The target is the bacterial RNA-binding protein KhpA: MKDFVEYAVRALVDLPDEVSVEETVGEHEMAYRVKVHPTDLGKVIGRQGRTIQSLRGLLSGAAARQGKRGALELIEPPEGVPSGNGIAAS

The starting design is a 68-residue minibinder: SEQTKKSILRNFVETAQGNSHEQVKEVLGVLKKMYAQFVRDVKAMGIKDPEVFDLLAKLKQIIEDGGN

Backbone model:
Amino acid sequence: MKDFVEYAVRALVDLPDEVSVEETVGEHEMAYRVKVHPTDLGKVIGRQGRTIQSLRGLLSGAAARQGKRGALELIEPPEGVPSGNGIAAS
Amino acid sequence: SEQTKKSILRNFVETAQGNSHEQVKEVLGVLKKMYAQFVRDVKAMGIKDPEVFDLLAKLKQIIEDGGN
């Protein structure tokens, strides 16, 4: 299932090498935390969230075939990638 | 690997086959992108496995049915 989620997300983005998926499997649930490059967030979310809803639907169907509930979270990075150290003291 | 790609492809086909026609329509855009990526990967890896091509044909048929 991790490979399933990872492949689907990599197919949607421009920077597939920046995709990571963390799987957490519970007794009745399968949870996936997906990270992508910030520039690809919109490609995974899609217009009005339709793409990420579609991904969740596919995951839900795949998890249901295993008798479990599927959950997918797109982890949006906080503002934590500095574009420079801001030493433009000038 | 080729076996990993085949397993992933089988999961997509089986998941899509388990969905109603209306559910397939909702995910159609994602399925089309994944089909295109699978075709590119099969070509890049030189995969000749007949089961892989059968699964691709099934996925393509699901996409075409969902577009009707």

The site spans two helical stretches of the target. One presents Phe4, Tyr7, Ala8 and Ala11, bordered by the charged Asp3 and Arg10. The other presents Ser54, Leu58, Gly61, Ala62 and Arg65. The binder lays its first two helices across them, gathering Lys5, Ile8, Gln37, Phe38 and Asp41 around target Tyr7, and Thr15, Val27, Val30 and Leu31 around target Leu58. Binder Glu14 forms a salt bridge with target Arg65.

All structures here are modeled, and the binding effects estimated from them have not been tested by experiment. Each variant is made from the best design so far, called the template.

## Variant 1: N19F

The binder with N19F is predicted to bind KhpA more avidly than the starting design. Asn19, in the loop after helix 1, has no stable contact with the target, whereas Phe19 rests against target Leu58 and Gly61. Glycine leaves room for a ring to approach the helix, so the gain probably comes from covering this nonpolar patch. Nearby, binder Thr15 leaves target Leu58, and its hydrogen bond to target Arg65 gives way to one from binder Asn11. N19F is carried forward.

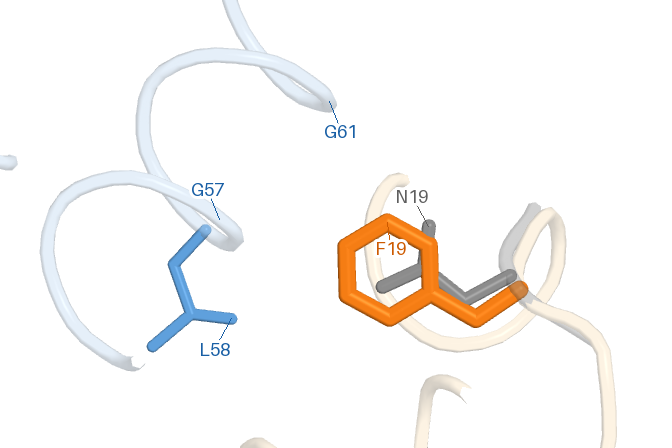
N19F beside target Gly57, Leu58 and Gly61, with the old side chain in gray, the new one in orange and target residues in blue. Throughout, dashed lines are the polar contacts of just the one model drawn; the discussion ignores those that don't recur across predictions.

## Variant 2: Q37K

The Q37K variant is expected to bind about as well as the template. In helix 2, Gln37 lies against target Tyr7 and Ala11 and has a backbone hydrogen bond with Tyr7. Lysine keeps these contacts and also reaches target Arg10, where the like charge may offset the extra packing. The template keeps Gln37.

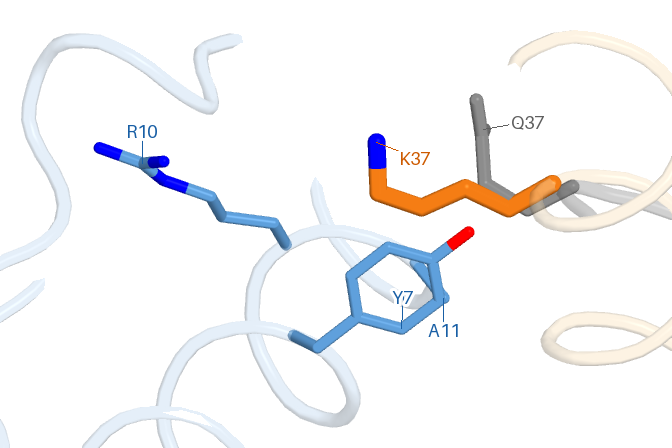
Q37K with target Tyr7, Arg10 and Ala11.

## Variant 3: I8M/Q37H

If I8M/Q37H is made, the binder is predicted to bind worse. Met8 in helix 1 meets target Asp3 and Tyr7 as isoleucine does, and His37 retains the contacts of glutamine. Farther away, binder Leu31 loses touch with target Leu58. These contacts offer no clear cause, and the cost cannot be assigned to either mutation. Neither is kept.

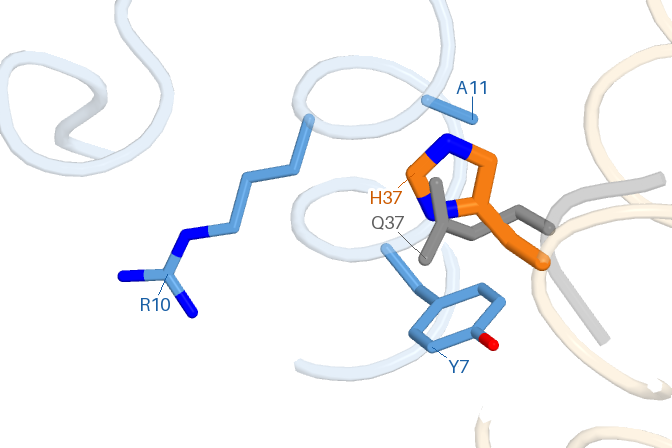
The Q37H mutation with target Tyr7, Arg10 and Ala11.

## Variant 4: N11A

The binder with N11A is expected to bind about as avidly as the template. Asn11 in helix 1 touches target Phe4 and hydrogen-bonds to target Arg65, and alanine preserves only the Phe4 contact. The hydrogen bond therefore seems to add little, perhaps because water can satisfy both partners. Asn11 stays.

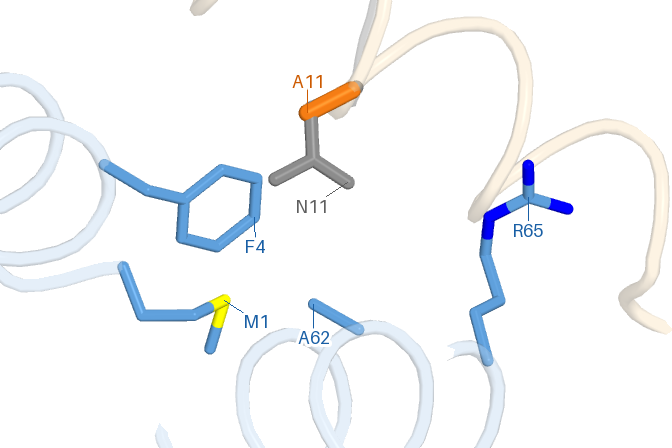
N11A among target Met1, Phe4, Ala62 and Arg65.

## Variant 5: F19W

The F19W variant is predicted to bind less tightly than the template. Tryptophan in the loop still reaches target Leu58 but gives up the contact with Gly61. The larger ring probably cannot settle against the target helix as closely as phenylalanine does. Phe19 is retained.

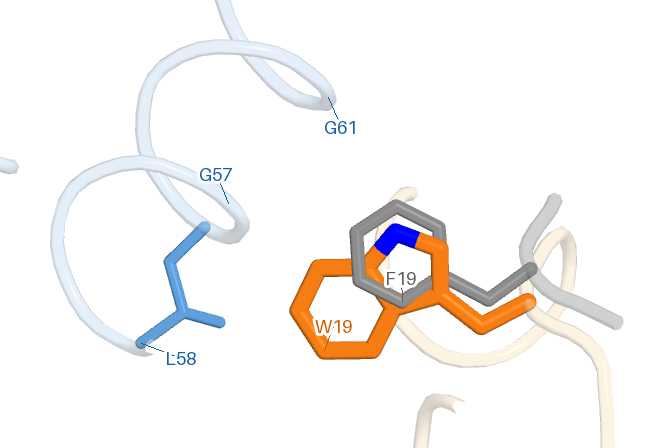
F19W beside target Gly57, Leu58 and Gly61.

## Variant 6: D41M

With D41M, the binder is expected to bind worse. Asp41 in helix 2 both touches target Tyr7 and hydrogen-bonds to it, while methionine only grazes that residue. Binder Leu31 also loses its contact with target Leu58. A carboxylate is a good acceptor for a tyrosine hydroxyl, and removing it is the likeliest source of the cost. The template keeps Asp41.

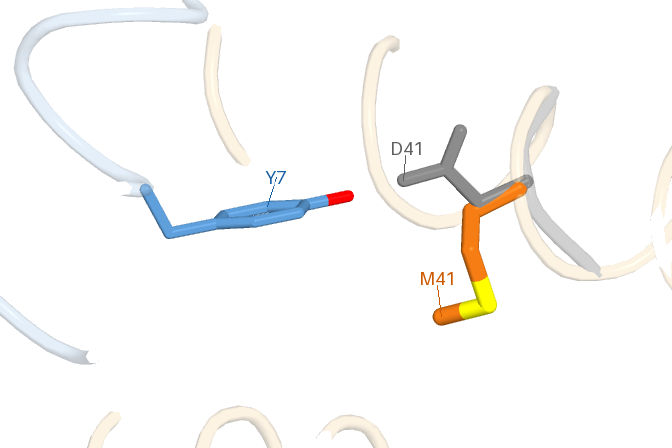
D41M next to target Tyr7.

## Variant 7: E26N

The binder with E26N is predicted to bind about as avidly as the template. Glutamate and asparagine at this helix 2 position make the same backbone hydrogen bond with target Ser54, which suggests that the side chain and its charge matter little. The mutation is not carried forward.

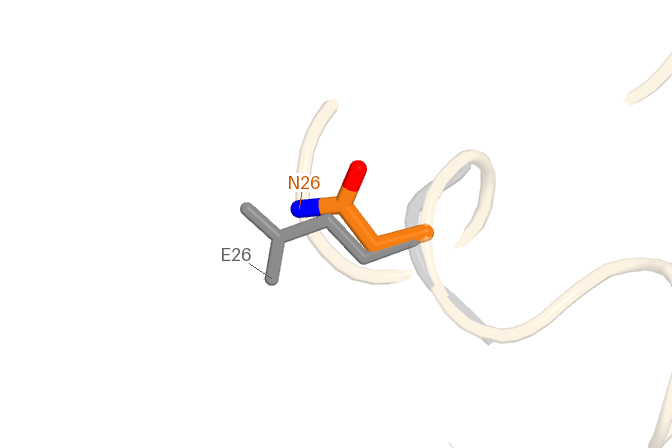
E26N, with no target residue near enough to be drawn.

## Variant 8: F12W

The F12W variant is expected to bind less tightly than the template. Binder Phe12, in helix 1, sits against target Phe4 and Ala8. Tryptophan keeps both and extends to target Leu58, so lost contacts do not explain the result. The bulky indole may crowd the space between the two target stretches. The template is unchanged.

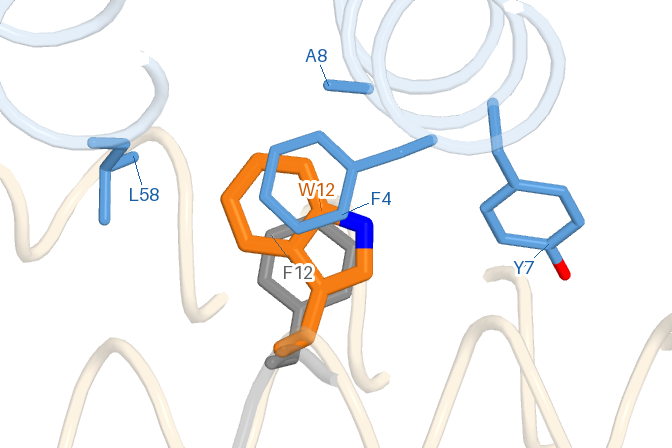
F12W among target Phe4, Tyr7, Ala8 and Leu58.

## Variant 9: M34V/F38N

If M34V/F38N is made, the modeled binding is worse. Both positions lie in helix 2. Val34 keeps methionine's contacts with target Tyr7 and Ala8 and adds Ala11, while Asn38 still touches Tyr7 and makes a hydrogen bond to it in place of the backbone one from Phe38.

However, the binder shifts on the target: its Lys5 leaves target Tyr7, and its Asn11 leaves target Phe4 and Arg65. Shrinking two large nonpolar side chains plausibly changes how the helices sit, though the two effects cannot be separated. Both mutations are dropped.

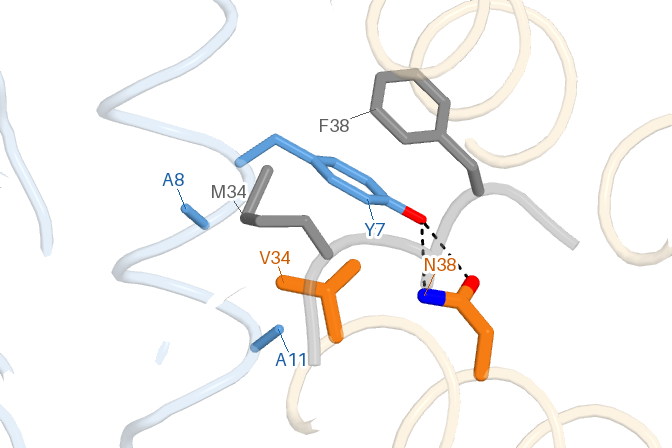
M34V/F38N with target Tyr7, Ala8 and Ala11.

## Variant 10: Q37I

The binder with Q37I is predicted to bind less avidly than the template. Isoleucine lies against target Tyr7 and Ala11 as glutamine does, but the backbone hydrogen bond with Tyr7 disappears. That loss may be only a symptom, with a stiff, β-branched side chain fitting poorly at this partly polar edge of the site. Gln37 stays.

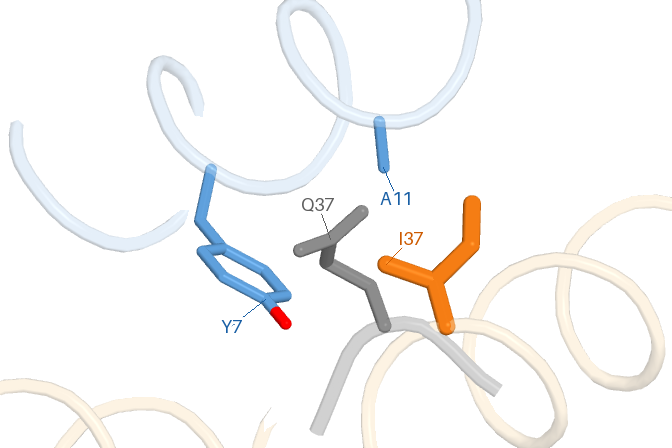
Q37I with target Tyr7 and Ala11.

## Variant 11: K5L/Q37K

The K5L/Q37K variant is expected to bind more tightly than the template. Leu5 in helix 1 contacts target Tyr7, as Lys5 does. Lys37 keeps target Tyr7 and Ala11 and adds Arg10, this time without the backbone hydrogen bond.

Because Q37K alone makes little difference on the same template, the gain points to K5L, by itself or together with Lys37. Leucine may give the tyrosine ring a better nonpolar neighbor than a flexible, charged lysine. Both mutations enter the template.

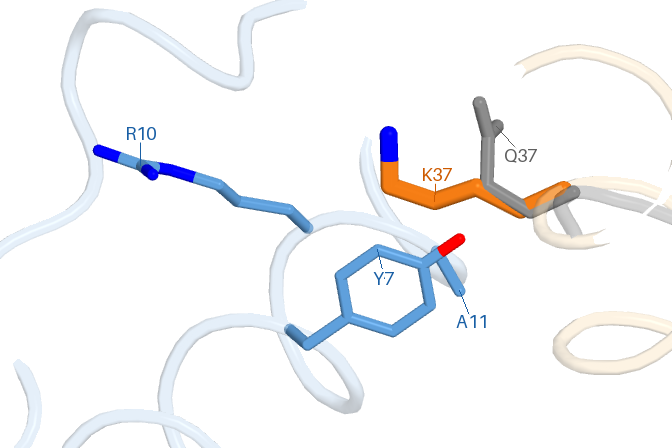
The Q37K mutation of this pair, with target Tyr7, Arg10 and Ala11.

## Variant 12: L31V

With L31V, the binder is predicted to bind about equally well. Leu31 in helix 2 rests on target Leu58, which the shorter valine hardly reaches. This contact appears dispensable, so its loss is a weak explanation for variants 3 and 6. The template keeps Leu31.

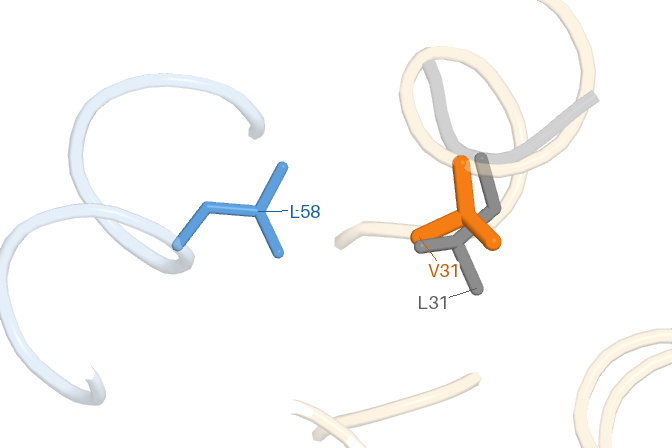
L31V next to target Leu58.

## Variant 13: I8V

The binder with I8V is expected to bind about as avidly as the template. Valine preserves the contacts with target Asp3 and Tyr7 and adds Phe4, while binder Leu5 slips away from Tyr7. These small changes in packing may balance out. Ile8 is retained.

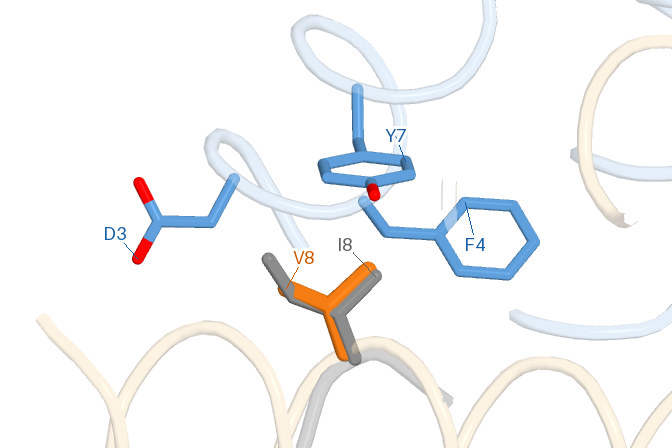
I8V with target Asp3, Phe4 and Tyr7.

## Variant 14: I8A/F38D

The I8A/F38D variant is predicted to bind far less tightly than the template. In the template, binder Ile8 and Phe38 both lie against target Tyr7, and Ile8 also meets target Asp3. The variant cannot be placed reliably on the target, so its contacts are unknown. Stripping nonpolar surface from around Tyr7 while adding a charge could undo this part of the interface, but neither mutation can be singled out. Both are dropped.

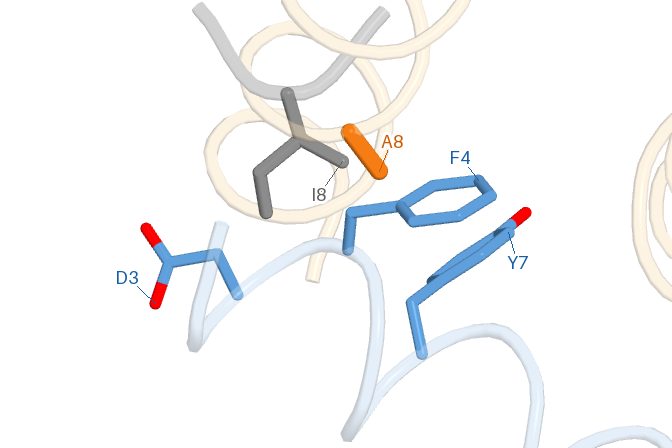
The I8A mutation with target Asp3, Phe4 and Tyr7.

## Variant 15: F53M

If F53M is made, the binder is expected to bind about equally well. Position 53 is in helix 3, where neither side chain makes a lasting contact with the target, consistent with the lack of effect. Phe53 stays.

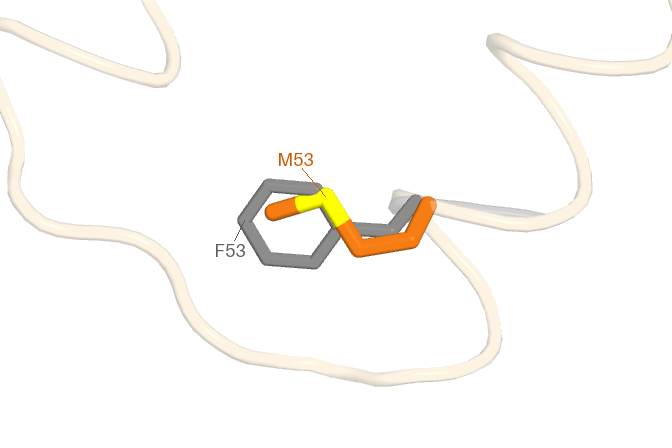
F53M, with no target residue close enough to show.

## Variant 16: F12L

The binder with F12L is predicted to bind far more avidly than the template. In this template, binder Phe12 touches only target Phe4, whereas leucine spans Phe4 and Leu58. Binder Thr4 also gains a contact with target Asp3, and binder Ile8 with target Phe4, although the charge of binder Lys37 now sits close to that of target Arg10.

Tryptophan also reaches Leu58 in variant 8 and fares worse, so that contact alone cannot be the reason. More likely, the compact aliphatic side chain fits between the two target stretches and lets helix 1 settle closer. F12L is carried forward.

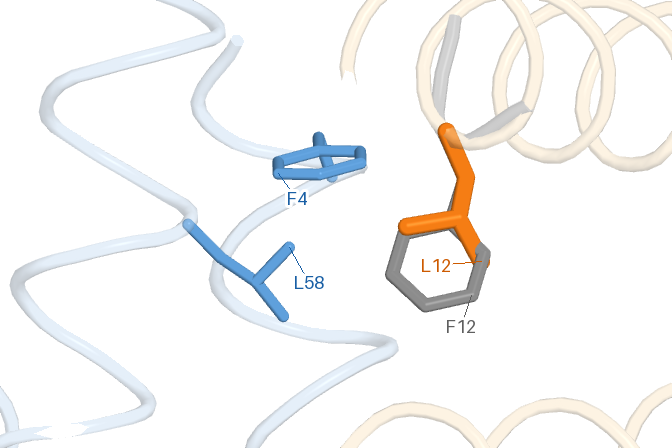
F12L with target Phe4 and Leu58.

## Variant 17: K37W

The K37W variant is expected to bind less tightly than the template. Tryptophan keeps the backbone hydrogen bond and the contacts with target Tyr7, Arg10 and Ala11, removes the like-charge pairing, and reaches target Pro16. These changes look favorable and do not explain the outcome. Lys37 is retained.

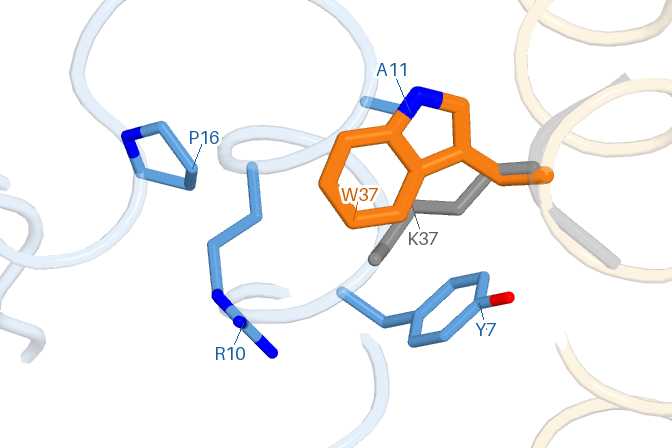
K37W with target Tyr7, Arg10, Ala11 and Pro16.

## The final design

The best design is variant 16, which carries K5L/F12L/N19F/Q37K. It is predicted to bind far better than the start, and its interface is modeled with confidence.

Its sequence is: SEQTLKSILRNLVETAQGFSHEQVKEVLGVLKKMYAKFVRDVKAMGIKDPEVFDLLAKLKQIIEDGGN

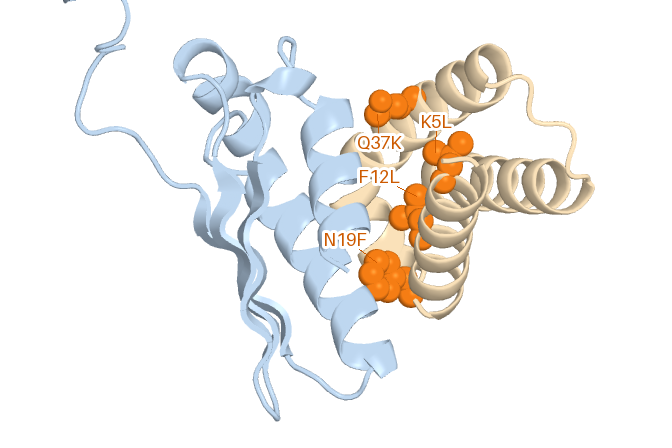
The whole final complex, with the target in pale blue, the binder in pale orange and the side chains that differ from the start as orange spheres.

## What KhpA wants from a binder

The predictions favor well-fitted nonpolar side chains over target Phe4, Leu58 and Gly61. Leucine at binder position 12 gives the largest gain, and phenylalanine at 19 brings the loop into the interface. Tryptophan is disfavored at both. Binder Thr15, Val27 and Val30 and the salt bridge from Glu14 to target Arg65 complete this side, though no variant tests them.

Around target Tyr7, the predictions favor leucine at binder position 5, isoleucine or valine at 8, and the hydrogen-bonding aspartate at 41. Met34 and Phe38 are best kept, although the evidence comes only from paired mutations, and both pairs that put a small polar residue at 38 weaken predicted binding. Position 37 does best with a flexible polar side chain, glutamine or lysine, while isoleucine and tryptophan are to be avoided there.

Binder positions 11, 26, 31 and 53 tolerate the substitutions tried. Across the site, the models favor side chains that fit the available space over bulkier ones that merely touch more of the target.